Tuning a minibinder against the Doublecortin domain of CG17528

The target is the Doublecortin domain of the Drosophila melanogaster serine/threonine-protein kinase CG17528: LRIKFYRNGDRFYPGITIPVSNERYRSFERLFEDLTRLLEENVKIPGAVRTIYNLCGKKITSLDELEDGQSYVCSCNNENFKKVEYN

The starting design is a 90-residue minibinder: SPREKIEEVKKLLDNKDYIPSEDEARAIYSILESILKNSKEELSPEEIAKIYLYKADLLERRLPDEPFFKSQIEWLRKKAKKYYEKALNN

The two are predicted to dock like this:
Amino acid sequence: LRIKFYRNGDRFYPGITIPVSNERYRSFERLFEDLTRLLEENVKIPGAVRTIYNLCGKKITSLDELEDGQSYVCSCNNENFKKVEYN
Amino acid sequence: SPREKIEEVKKLLDNKDYIPSEDEARAIYSILESILKNSKEELSPEEIAKIYLYKADLLERRLPDEPFFKSQIEWLRKKAKKYYEKALNN
Repeated sequence: LRIKFYRNGDRFYPGITIPVSNERYRSFERLFEDLTRLLEENVKIPGAVRTIYNLCGKKITSLDELEDGQSYVCSCNNENFKKVEYN
Repeated sequence: SPREKIEEVKKLLDNKDYIPSEDEARAIYSILESILKNSKEELSPEEIAKIYLYKADLLERRLPDEPFFKSQIEWLRKKAKKYYEKALNN
């Protein structure tokens, strides 16, 4: 799978596209660790990535829910999903 | 090369009247992000600092009036300052 991840509330940031598979990520928490490291280099985040939403604000709870070519939003602990025009 | 790309961005931003479109700004931001992702080890702290300053300048030209992006601009400038301090202490 190749999946794009945006930063919650950031309509400007073009997102980061990464490969996702069970071989690459043994758990959802491993994906969060990588997303945190990738985002911290490039945008300000208030803490580690703790939640992934689809673009409609539905929480994603497992790697199996991720679909190839789809985009998702990274949220840090305790923030509400922000519906903006993600580009 | 990464240094050539940094110089190209510098030339664009040396023009104080240049205001990119949102699409142009995203493209340049992505180029700078790619340099950090792929080439950081071959860059000096000063060159890394320039990348963060250019990212901040780009946002400031395009999105200066939004509080969310003002916070991003400040954060980028603080990162650049930290890398300039590394250059001076080496």

The site consists mainly of two stretches of the target. One is a loop from G9 to P14, carrying charged D10 and R11 and aromatic F12 and Y13. The other runs from helical E41 and N42 into a loop at V43 and K44. The binder meets them with helices 2, 3 and 4 and the loop before helix 4.

All structures and binding outcomes here are computed, and none has been checked by experiment. Each trial mutates the best design so far and is judged against it. Residues belong to the binder unless marked as the target's.

Q: What is the verdict on L63->H for binding the target?

A: Neutral; predicted binding is flat. Loop residue L63 rests against the target's F12, while histidine only grazes the target's R11 and F12. That packing seems to matter little, and leucine stays.

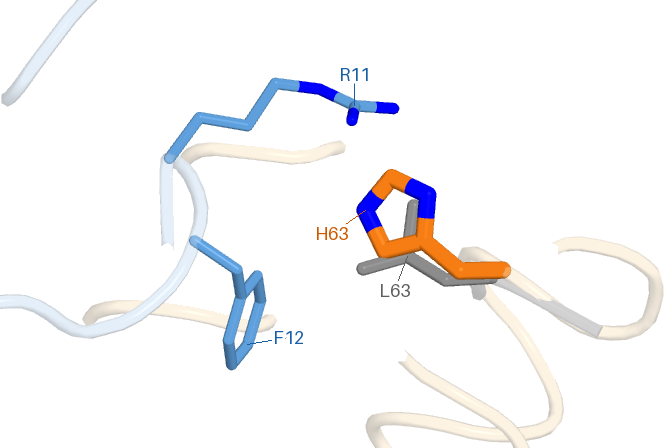
L63->H beside the target's R11 and F12, with the old side chain gray, the new one orange and target residues blue. Each close-up shows one of several predicted models, with close polar atoms joined by dashes; the description keeps to bonds found in a majority of the models.

Q: If we swap in W75->T, does the binder hold the target any differently?

A: Yes, its predicted hold is far weaker. W75, on helix 4, lies across the target's N42, V43 and K44, and with threonine the binder cannot be placed reliably. A small side chain probably cannot replace that broad ring surface. Tryptophan stays.

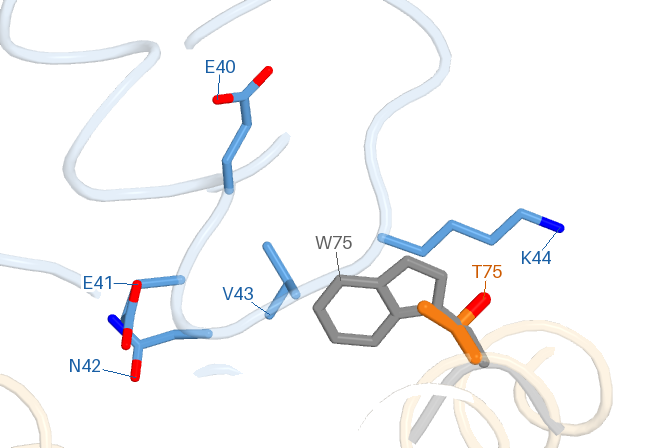
W75->T, laid onto the earlier design's pose, with target residues E40 to K44.

Q: Does Q72->R change how sticky the binder is toward the target?

A: Yes, it is predicted to be far less sticky. Q72, on helix 4, sits against the target's K44 and hydrogen-bonds to its backbone. The arginine variant has no dependable bound arrangement, perhaps because a longer, positive side chain fits poorly beside lysine. Glutamine stays.

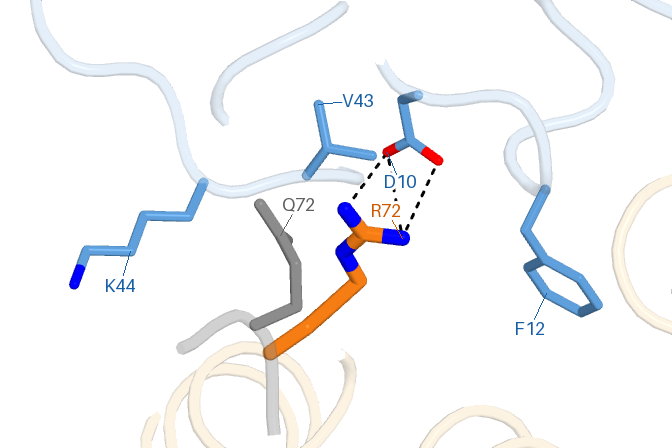
Q72->R with the target's D10, F12, V43 and K44.

Q: How would you rate F69->Y for binding?

A: Neutral; computed binding hardly moves. F69, on helix 4, contacts the target's R11 and F12. Tyrosine packs against the target's D10 and F12, and hydrogen-bonds to that aspartate and the target's backbone at R11 and F12. The new bonds may only repay the cost of taking a hydroxyl out of water. Phenylalanine stays.

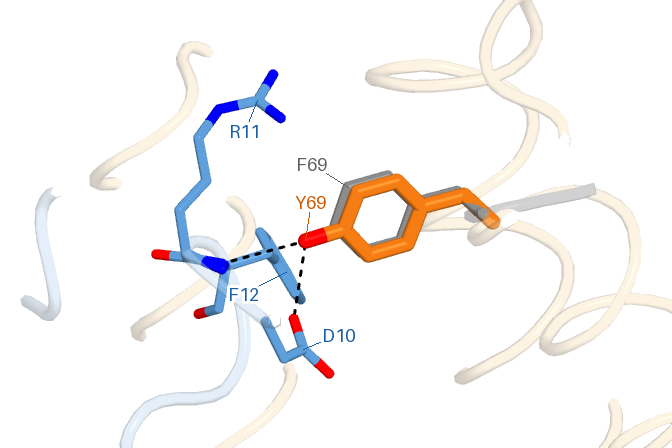
F69->Y with the target's D10, R11 and F12.

Q: With L36->V/L76->I, does the binder's hold change?

A: Not really; it is predicted to be much as before. L36 on helix 2 brushes the target's E41 and N42, and L76 on helix 4 brushes the same asparagine. Neither replacement keeps a lasting contact. Other contacts go too, including the salt bridge from E66 to the target's R11, so the contacts do not explain the level result. Both leucines stay.

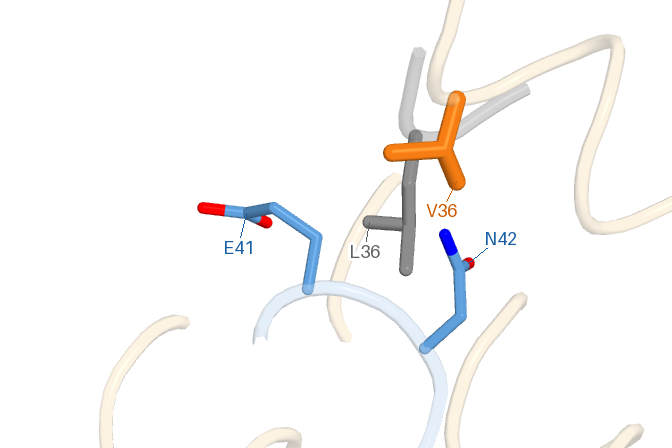
L36->V with the target's E41 and N42.

Q: Does E33->S make the binder any more or less sticky?

A: It is predicted to become stickier. E33, on helix 2, touches and hydrogen-bonds to the target's Y13 and N42. Serine bonds to the target's N42 through both side chain and backbone. L36, K37 and F69 gain packing on the target's N42, I16 and D10 respectively, though R26 and Y29 lose some contacts. The shorter side chain may let the helix settle closer. S33 is carried forward.

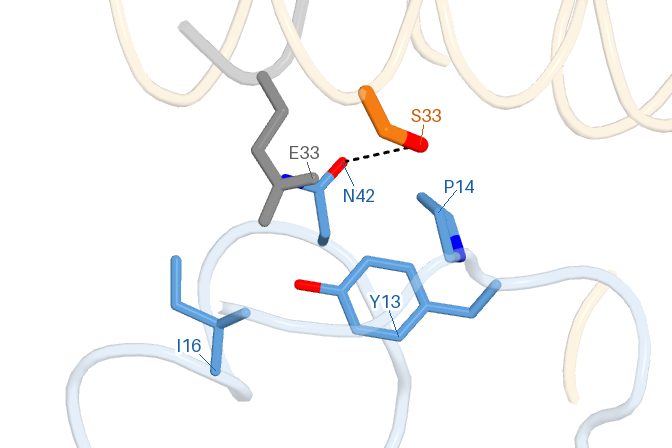
E33->S with the target's Y13, P14, I16 and N42.

Q: What verdict would you give A25->E?

A: Unfavourable; predicted binding drops steeply. A25, on helix 2, sits against the target's F12, and the glutamate variant finds no convincing position on the target. There is probably no room for a larger, charged group against that ring. Alanine stays.

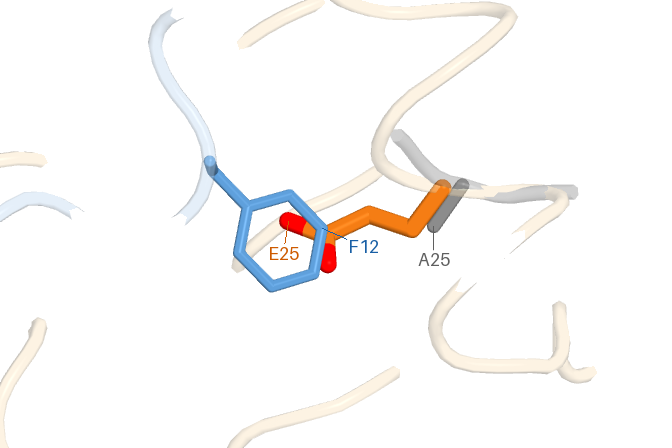
A25->E, laid onto the earlier design's pose, with the target's F12.

Q: If we swap in S34->E/K37->V, is the hold any different?

A: Yes, the binder is predicted to hold on better. Both positions are on helix 2. Position 34 makes no consistent target contact before or after, while valine, like K37, packs against the target's I16. A compact hydrophobic group may suit isoleucine better, but neither mutation is tested alone. Both are carried forward.

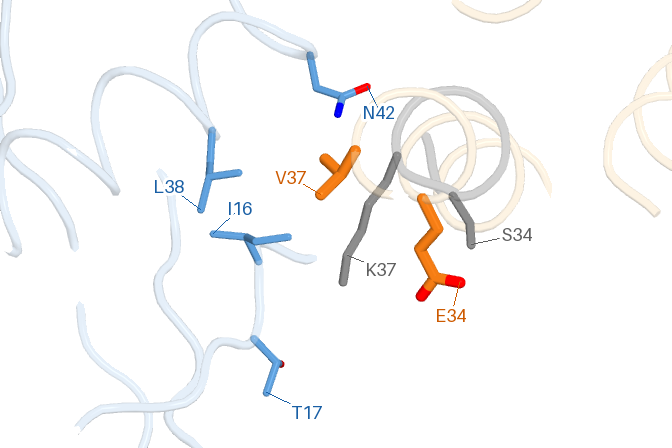
S34->E/K37->V with the target's I16, T17, L38 and N42.

Q: What does E22->Y do to the binder's stickiness?

A: Predicted stickiness rises. In the best design so far, E22 on helix 2 only skims the target's F12. Tyrosine packs against that ring and hydrogen-bonds to the backbone of the target's R11, while R26 and S33 gain contacts. An aromatic ring with a polar tip seems well matched to this loop. Y22 is carried forward.

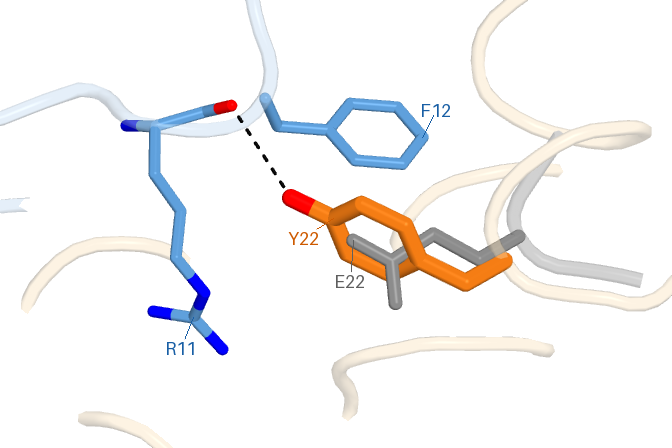
E22->Y with the target's R11 and F12.

Q: How would you judge S71->D for binding?

A: Neutral; modelled binding stays about level. S71, on helix 4, hydrogen-bonds to the target's K44, and aspartate packs against that lysine and forms a salt bridge. The charge pair may gain little over contact with water. Serine stays.

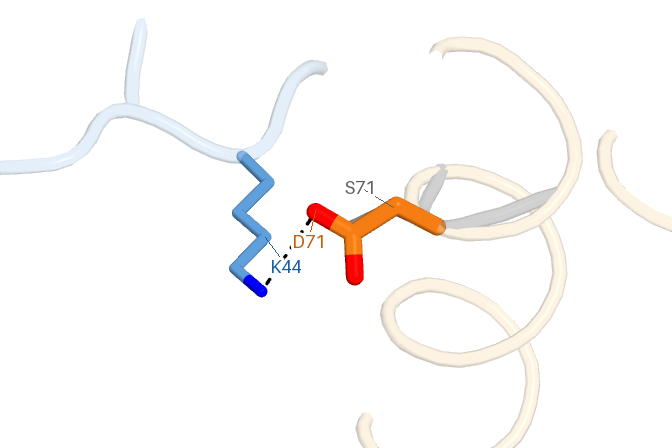
S71->D with the target's K44.

Q: Does the binder hold on any differently with F68->G?

A: Yes, it is predicted to lose hold. F68, on helix 4, covers the target's G9 and D10, whereas glycine makes no stable contact. R26 and S33 also lose contacts, though R26 gains a bond to the target's Y86. The missing ring is a likely cause, and glycine may also loosen the helix. Phenylalanine stays.

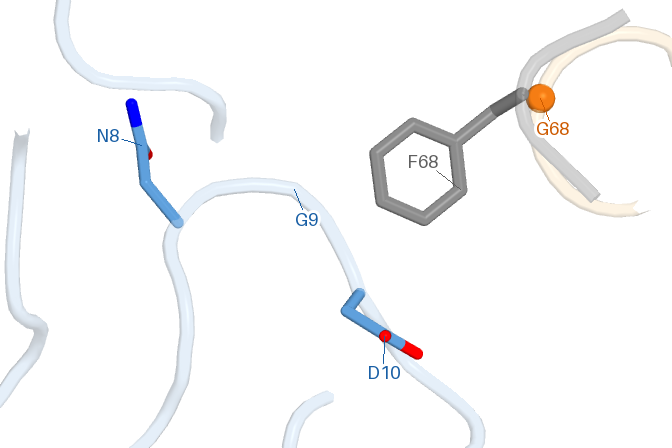
F68->G with the target's N8, G9 and D10.

Q: Is the binder any more or less sticky with W75->S?

A: It is expected to be far less sticky. Of the target's N42, V43 and K44, serine reaches only the lysine. A new bond from K79 to the backbone of the target's E40 does not compensate. As with threonine, the lost ring surface is the likely reason. Tryptophan stays.

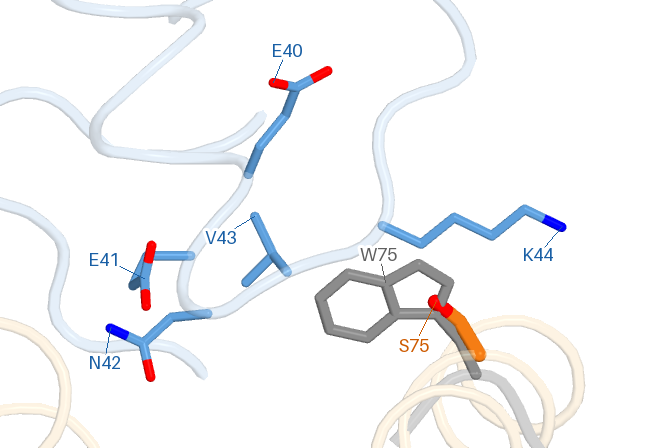
W75->S with target residues E40 to K44.

Q: What is the verdict on L59->M?

A: Favourable; predicted binding goes up. Both side chains reach from helix 3 to the target's F12. R26 gains a bond to the backbone of the target's Y86, while R26, S33 and F68 shed some packing. The contacts give no clear explanation, though flexible methionine may fit the ring better. M59 is carried forward.

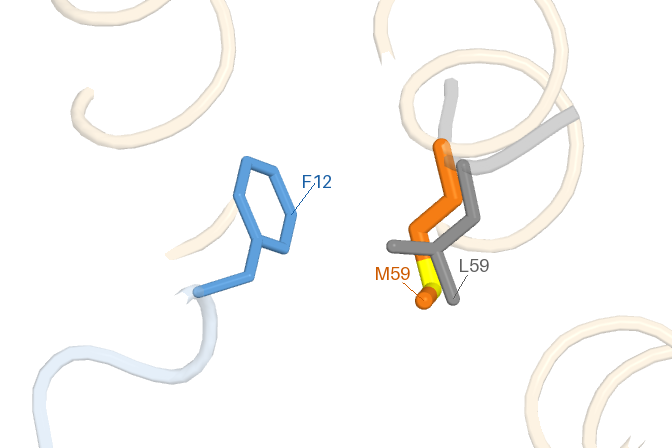
L59->M with the target's F12.

Q: If we swap in S30->D/L36->M, does the hold change?

A: Yes, the predicted hold weakens. On helix 2, aspartate keeps serine's contact with the target's P14, but methionine trades leucine's packing on the target's N42 for a glancing touch there and at the target's E41. S33 also loses its side-chain bond to that asparagine. Either mutation could be responsible, and neither is kept.

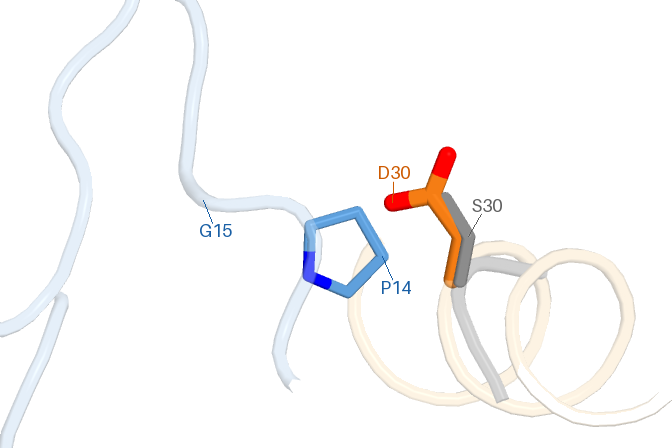
S30->D with the target's P14 and G15.

Q: How does Y22->E/W75->Y affect stickiness?

A: The binder is predicted to be far less sticky. Glutamate at 22 gives up the contacts with the target's R11 and F12. Tyrosine at 75 still meets the target's V43 and K44 and bonds to the backbone of its E40, but no longer covers its N42. S71 loses its bond to the target's K44. The earlier E22->Y trial suggests that position 22 contributes, while the share of position 75 is unknown. Neither mutation is kept.

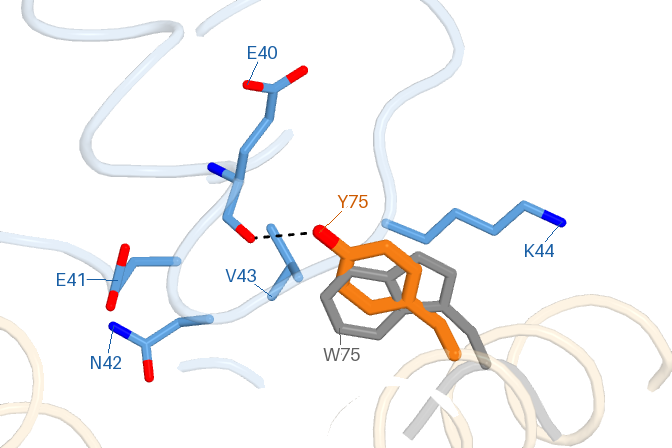
W75->Y with target residues E40 to K44.

Q: What verdict would you give S30->V?

A: Unfavourable; computed binding falls sharply. Valine touches the target's P14 as serine does, but R26 loses the target's P14 and Y86, and V37 loses its contact with the target's I16, although F68 and F69 gain packing. A side chain larger than serine may displace helix 2, which would also fit the trial containing S30->D. Serine stays.

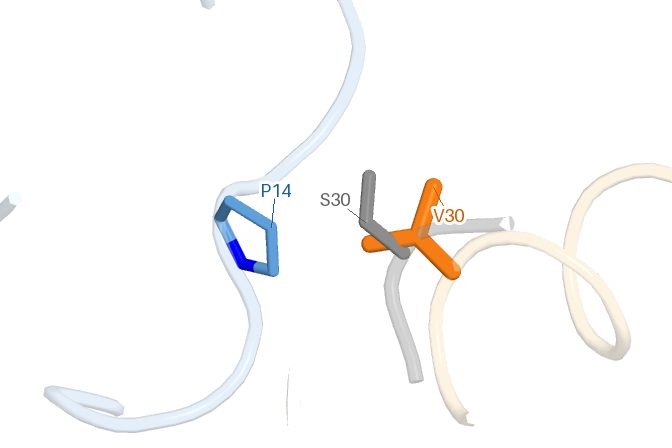
S30->V with the target's P14.

The best design overall carries E22->Y/E33->S/S34->E/K37->V/L59->M. It is predicted to bind far better than the start, with a confidently modelled interface.

Final sequence: SPREKIEEVKKLLDNKDYIPSYDEARAIYSILSEILVNSKEELSPEEIAKIYLYKADLMERRLPDEPFFKSQIEWLRKKAKKYYEKALNN

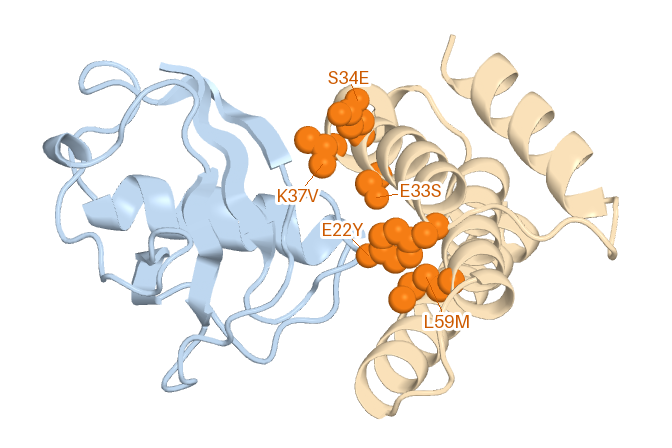
The whole final complex, with the target pale blue, the binder pale orange and side chains that differ from the start as orange spheres.

Around the target's F12, the predictions favour a mostly hydrophobic cradle: aromatic Y22, small A25 and flexible M59, alongside the untested R26 and Y29. They favour a ring at F68 over the target's D10. Along the target's N42 to K44, they favour the broad surface of W75 and the neutral, backbone-binding amide of Q72. Helix 2 does best with small serines at 30 and 33, facing the target's P14 and N42, and with V37 against the target's I16 and L38, a choice tested only together with E34.

The predictions argue against small residues at 75, glycine at 68, arginine at 72, glutamate at 25 and valine at 30. Added polar contacts at 69 and 71 bring no clear predicted gain, so this target appears to reward a close fit more than extra hydrogen bonds or charge pairs.